Student: How does a binder grip a surface where acidic side chains sit among exposed hydrophobic ones, with polar backbone running alongside? That is the problem at this site on an acylphosphatase from Pseudomonadota.

The target sequence is: MTQKEKNETCIHATVSGKVQGVFFRESVRKKAEELQLTGWVKNLSHGDVELVACGERDSIMILTEWLWEGPPQAAVSNVNWEEIVVEDYSDFRVR

The starting design, a 75-residue minibinder, is: SEEEIEELIKFFRKFLKRRFKKKAKQKGIKMSDEEIEEKVEAILKSVKEEYKSNPDMSMQNMQKLVNALFLEAIQ

The two are predicted to dock like this:
């Protein structure tokens, strides 16, 4: 059941700005599913959005650039991301 | 490499064209396709020049530069 994709890339990202209360997490989940990425997204108590995403490198690149735009009501001021050790997730969840 | 930067430029071009169209509509600014193309190409020229000066530049730093130039251009 828990199978690994040997060519996968995983990233950890933090998104800042007007990013909570604007459907950011659900928009990330939808985008990740479109890109066949797994992982999770959650709100941080200080106002940022945090996520982990794993999948094909080109799809990860698309996600990281899209995070700068976000959903229509968001106003993203910063995106920081870094590659992390590959992790196995079965889906992409809002936490 | 030069091939990698060319692919990144094509990637950024797509996102920049879409972002300019959406932002202009949100702000009620009329921008023709020609005006959008000019702004996009100016940003990409600046990114290429920065890469020539700093070929070790990370993808993330290029993304930050692209976004900063975009925000300045839509002011």

Tutor: The site is a helix carrying Asp58, Met61, Ile62, Glu65, Trp68 and Glu69, together with a loop and a strand running from Ser77 to Trp81. The binder meets it with its first and third helices. Every structure and outcome here comes from prediction, with no affinity measured.

Student: What happens with F11Y, in the binder's first helix?

Tutor: It is predicted to impair binding. Phe11 rests against the target's Met61, Ile62 and Glu65, while tyrosine keeps the methionine and isoleucine but loses the glutamate. The added hydroxyl may be awkward on this largely nonpolar patch. The starting sequence remains the working design.

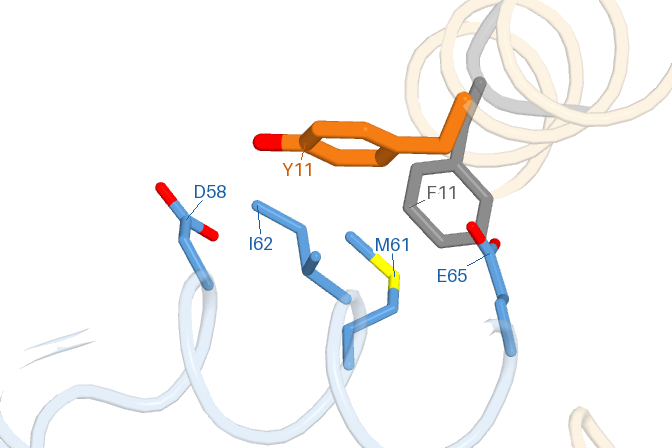
F11Y beside target Met61, Ile62 and Glu65, with the old side chain gray, the new one orange and the target's residues blue. The close-ups each come from a single predicted structure, whose polar contacts are dashed; some don't hold up in repeat predictions, and the text doesn't count them.

Student: What about F12L, F15G, R19G and Q63M together?

Tutor: That set is computed to be highly unfavorable and is dropped. Originally, binder Phe12 and Phe15 lie against target Glu65, Arg19 touches Glu69, and Gln63 hydrogen-bonds to Thr64, Glu65 and Trp81. The variant cannot be placed reliably on the target, and no single change can be blamed.

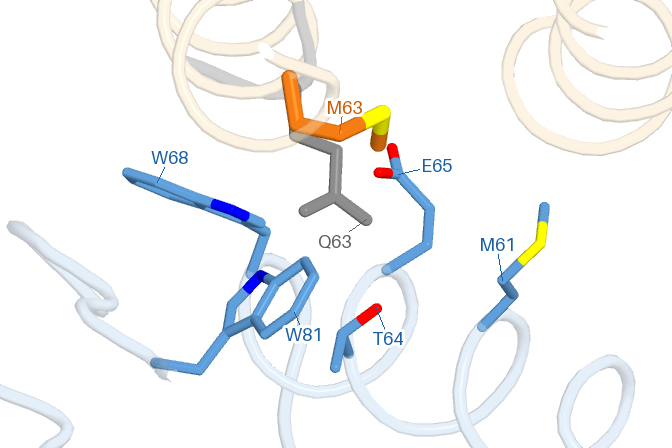
Q63M laid onto the earlier design's pose, near target Thr64, Glu65 and Trp81.

Student: Suppose the design takes F11L and, in the third helix, Q60N.

Tutor: The pair is predicted to improve binding and enters the working design. Leu11 covers the same target residues as phenylalanine did. Gln60 hydrogen-bonds to the backbone of target Trp81, and the shorter Asn60 bonds to that of Val79 as well, although binder Lys64 loses its own bond there. Asparagine may fit the strand better, but the two changes share the credit.

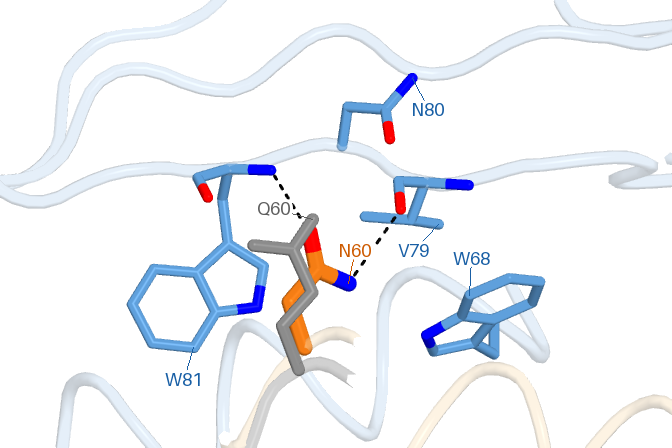
Q60N beside target Val79, Asn80 and Trp81.

Student: And Q63M by itself?

Tutor: Binding is predicted to be severely impaired, so Gln63 stays. Its amide hydrogen-bonds to target Thr64 and Trp81. Methionine lies against both, plus Glu65 and Trp68, but cannot reproduce those bonds, and binder Asn60 loses its link to Val79. Filling the space apparently does not replace the polar pairing in this design.

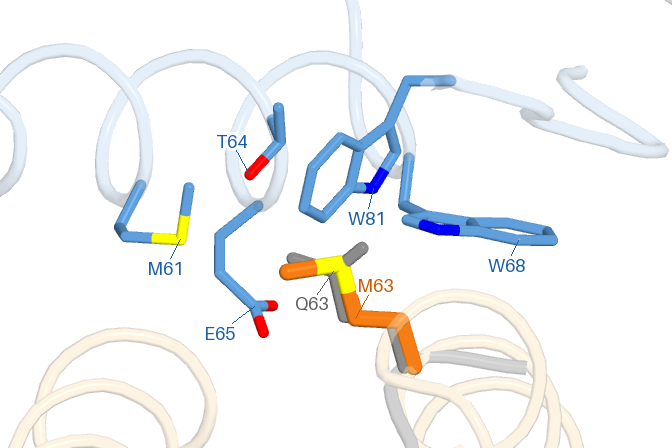
Q63M among target Thr64, Glu65, Trp68 and Trp81.

Student: How do F15M and V66G fare, with one change in each contacting helix?

Tutor: They are computed to be unfavorable, and neither is kept. Met15 retains the phenylalanine's contacts with target Glu65 and Trp66 but misses Ile62. Binder Val66 only grazes Glu65, and glycine makes no lasting contact. The lost packing could matter, as could glycine's tendency to loosen a helix.

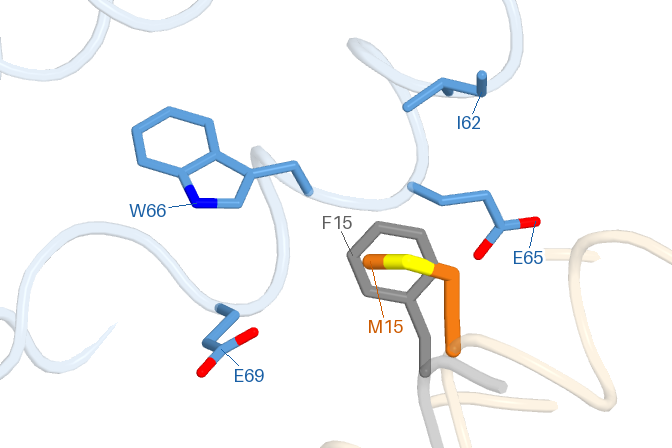
F15M near target Ile62, Glu65 and Trp66.

Student: What does F12L do alone?

Tutor: It is predicted to impair binding and is set aside. Leucine leans on target Glu65 just as phenylalanine does, while binder Phe15 slips off Ile62. The smaller side chain may support its neighbors differently, though the contacts give no firm explanation.

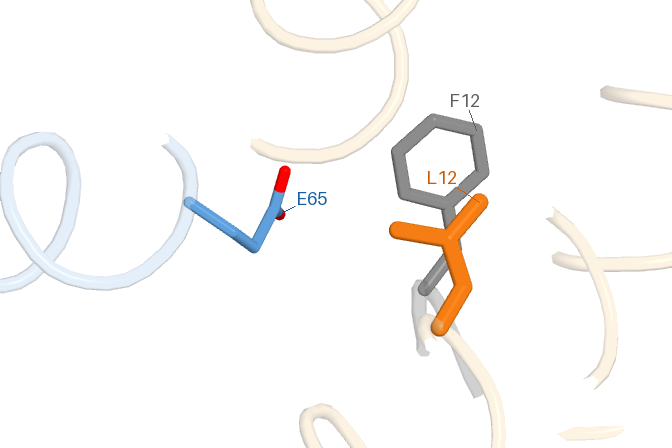
F12L next to target Glu65.

Student: Then how about a positive charge there, F12R?

Tutor: Predicted binding is essentially unchanged, and Phe12 is retained. Arginine replaces packing against target Glu65 with a salt bridge. Meanwhile, binder Lys22 gives up its salt bridge to Glu69 and bonds to the backbone of Glu69 and Pro71. These gains and losses may simply cancel.

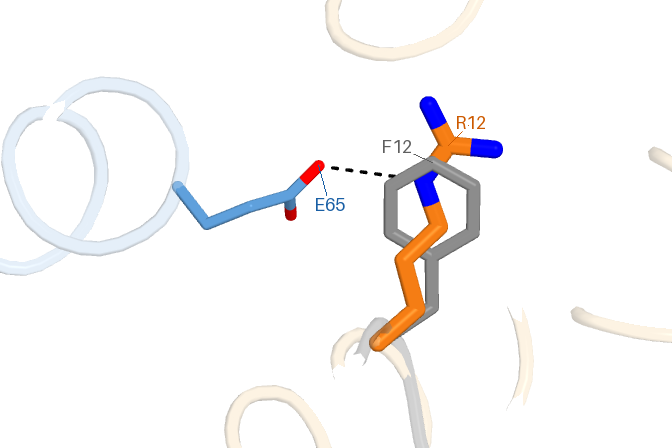
F12R next to target Glu65.

Student: What comes of E7K, near the start of the first helix?

Tutor: This change is computed to be favorable, and the working design adopts it. Glu7 has no consistent contact with the target, whereas Lys7 forms a salt bridge with Asp58. Binder Gln63 also recovers a hydrogen bond to Glu65. Both the new ion pair and the removal of a negative charge facing an acidic surface could contribute.

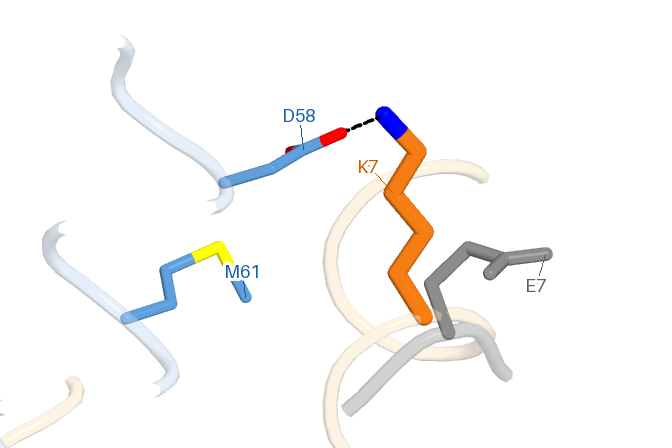
E7K near target Asp58 and Met61.

Student: What if L8W is combined with N67D?

Tutor: The combination is predicted to impair binding sharply and is discarded. Trp8 touches target Met61, as leucine does. Asp67 keeps the asparagine's contact with Trp68 and adds a hydrogen bond, but brings its negative charge close to Glu65. The binder shifts, and its Leu11 leaves Ile62 and Glu65. Charge repulsion, tryptophan's bulk or both could be responsible.

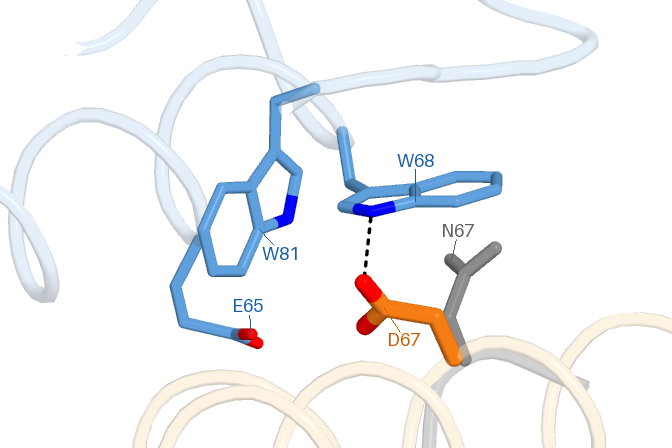
N67D near target Glu65 and Trp68, with the old binder laid onto the new pose.

Student: And two aromatic substitutions, R19W and V66Y?

Tutor: These are computed to be strongly unfavorable, leaving the working design as it is. Binder Arg19 lies against target Glu69, and Val66 just brushes Glu65. With the rings in place, no dependable pose emerges. Crowding or the loss of a positive charge is plausible, but there are no new contacts to judge from.

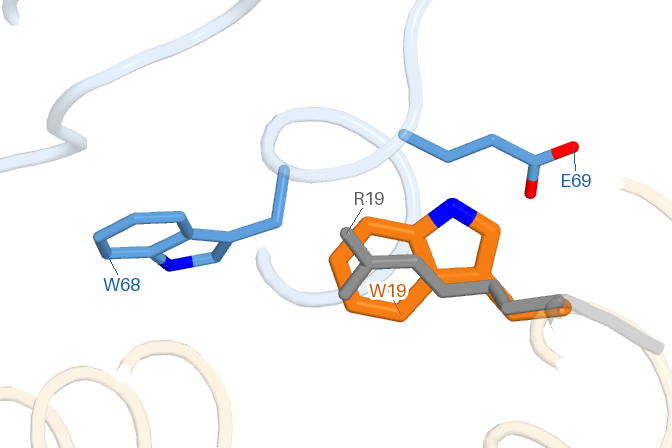
R19W near target Trp68 and Glu69.

Student: What is the result of F15G, K23N, K64Q and N67H?

Tutor: Together they are predicted to improve binding, and all four carry forward. Binder Gln64 and His67 preserve their predecessors' packing on target Trp68. Where Lys64 hydrogen-bonds to Asn80, glutamine bonds to Asn78 and the Val79 backbone, and histidine adds a bond to the Val76 backbone. Position 23 has no stable target contact either way.

Gly15 gives up nearly all of the phenylalanine's packing, while binder Arg19 gains a salt bridge to Glu65 and contact with Trp68. Removing the ring may make room for that arginine, but no one change can claim the gain.

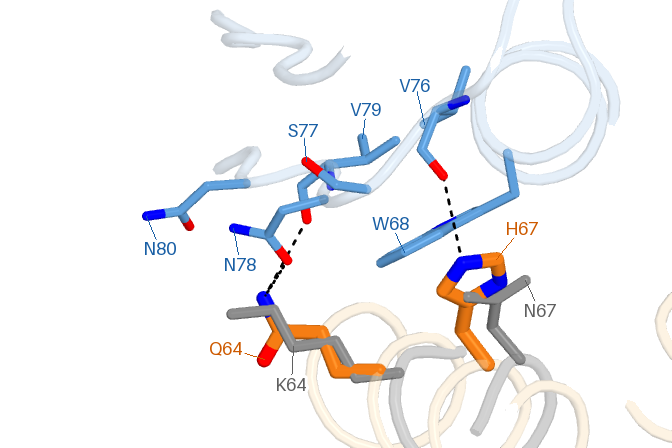
K64Q and N67H beside target Trp68, Val76, Asn78 and Val79.

Student: From there, what does Q64D do?

Tutor: It is computed to be unfavorable, so Gln64 remains. Glutamine's packing on target Trp68 and its bonds to Asn78 and Val79 dwindle to glancing contacts. Aspartate is shorter and cannot donate a hydrogen bond to a backbone carbonyl, which probably matters along this strand. Binder Arg19 also loses its salt bridge to Glu65.

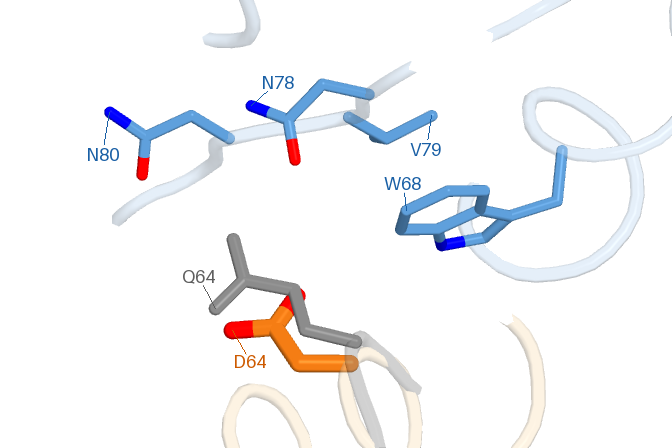
Q64D near target Trp68, Asn78 and Val79.

Student: How about K7R, which preserves the charge?

Tutor: The prediction is about neutral, and lysine is kept. Arg7 makes no persistent target contact, so the salt bridge to Asp58 disappears at little apparent cost. That suggests the earlier gain owes more to replacing glutamate with a positive residue than to that particular pairing.

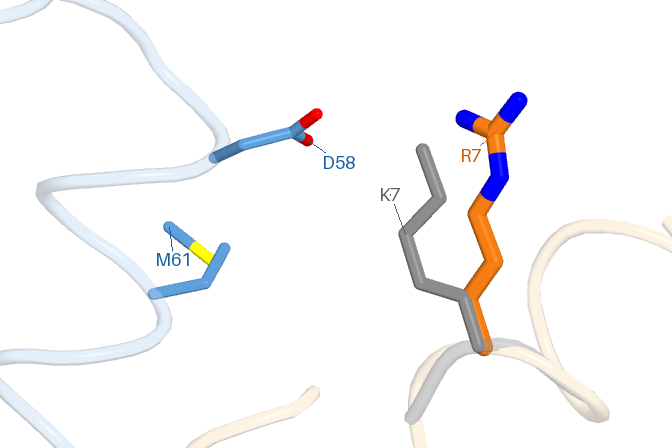
K7R near target Asp58 and Met61.

Student: What does Q63M do in the present working design?

Tutor: Once more it is predicted to impair binding, though less severely, and it is not adopted. Glutamine's hydrogen bonds to target Thr64, Glu65 and Trp81 give way to packing on Thr64, Glu65 and Trp68. Binder Asn60 again lets go of Val79, so the effect seems to extend to a neighbor.

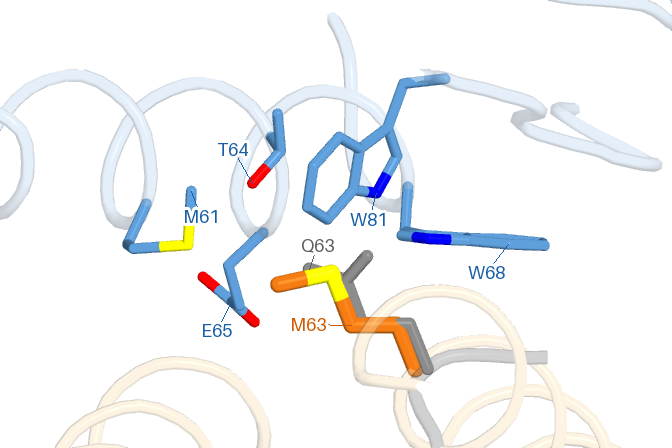
Q63M among target Thr64, Glu65, Trp68 and Trp81.

Student: Consider F12Y, R19G, M59Y and N60D together.

Tutor: They are computed to be very unfavorable, and none is retained. In the working design, Phe12 and Arg19 engage target Glu65, Met59 lies against Met61 and Trp81, and Asn60 bonds to the strand backbone. The variant has no trustworthy pose. Losing the arginine's charge and the asparagine's hydrogen-bond donor could both hurt, but so could either tyrosine.

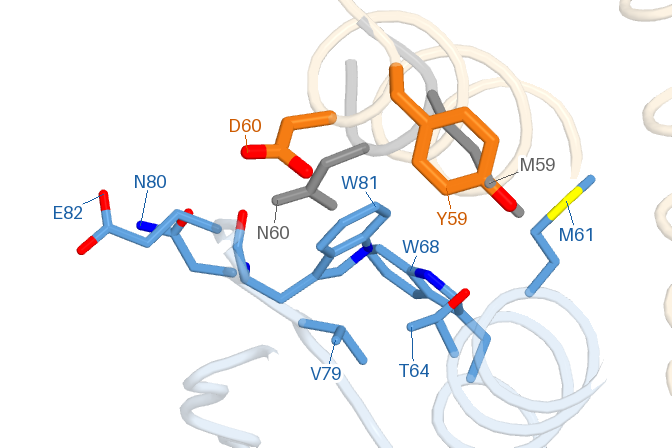
N60D and M59Y laid onto the earlier design's pose, near target Met61, Val79, Asn80 and Trp81.

Student: And F12L paired with Q63M?

Tutor: Predicted binding stays about level, so the working design stands. Leu12 scarcely reaches target Glu65, where phenylalanine packs, and Met63 again exchanges hydrogen bonds for packing. Each change is computed to be unfavorable alone, although F12L is judged in an earlier design, and the contacts do not explain why the pair is tolerated. Evidently a change's effect can depend on its surroundings.

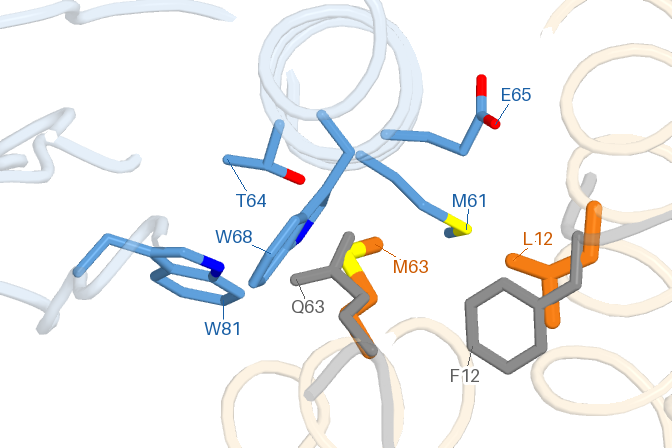
Q63M and F12L near target Thr64, Glu65, Trp68 and Trp81.

Student: Which design comes out best overall?

Tutor: The one carrying E7K, F11L, F15G, K23N, Q60N, K64Q and N67H. It is predicted to bind far better than the starting design, with a confidently modelled interface.

Its sequence is: SEEEIEKLIKLFRKGLKRRFKKNAKQKGIKMSDEEIEEKVEAILKSVKEEYKSNPDMSMNNMQQLVHALFLEAIQ

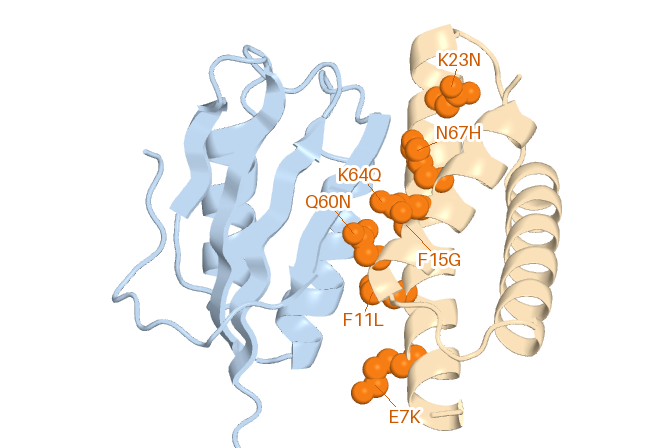
The final complex, with the target pale blue, the binder pale orange and side chains that differ from the start as orange spheres.

Student: So what does this target want from a binder?

Tutor: Along its acidic helix, the predictions favor positive charge alongside nonpolar packing. Binder position 7 takes lysine or arginine near Asp58, Arg18 and Arg19 pair with Glu69 and Glu65, and Lys22 bonds to the loop backbone. Leu8, Leu11 and Met59 cover Met61, with Leu11 also reaching Ile62. Position 12 accepts phenylalanine or arginine against Glu65, and position 15 can do without a ring in the right company.

Toward the strand, the predictions favor neutral hydrogen-bonding side chains. Binder Asn60, Gln64 and His67 bond to the target backbone from Val76 to Trp81, while Gln63 bonds to Thr64, Glu65 and Trp81. Gln63, Gln64 and His67 also pack on Trp68.

The predictions argue against acidic residues at binder positions 7 and 64, tyrosine at 11, and leucine at 12 or methionine at 63 as lone changes. Aspartate at 60 or 67, added bulk at 8, 59 or 66, and loss of Arg19 also warrant caution, though that evidence comes only from combined changes.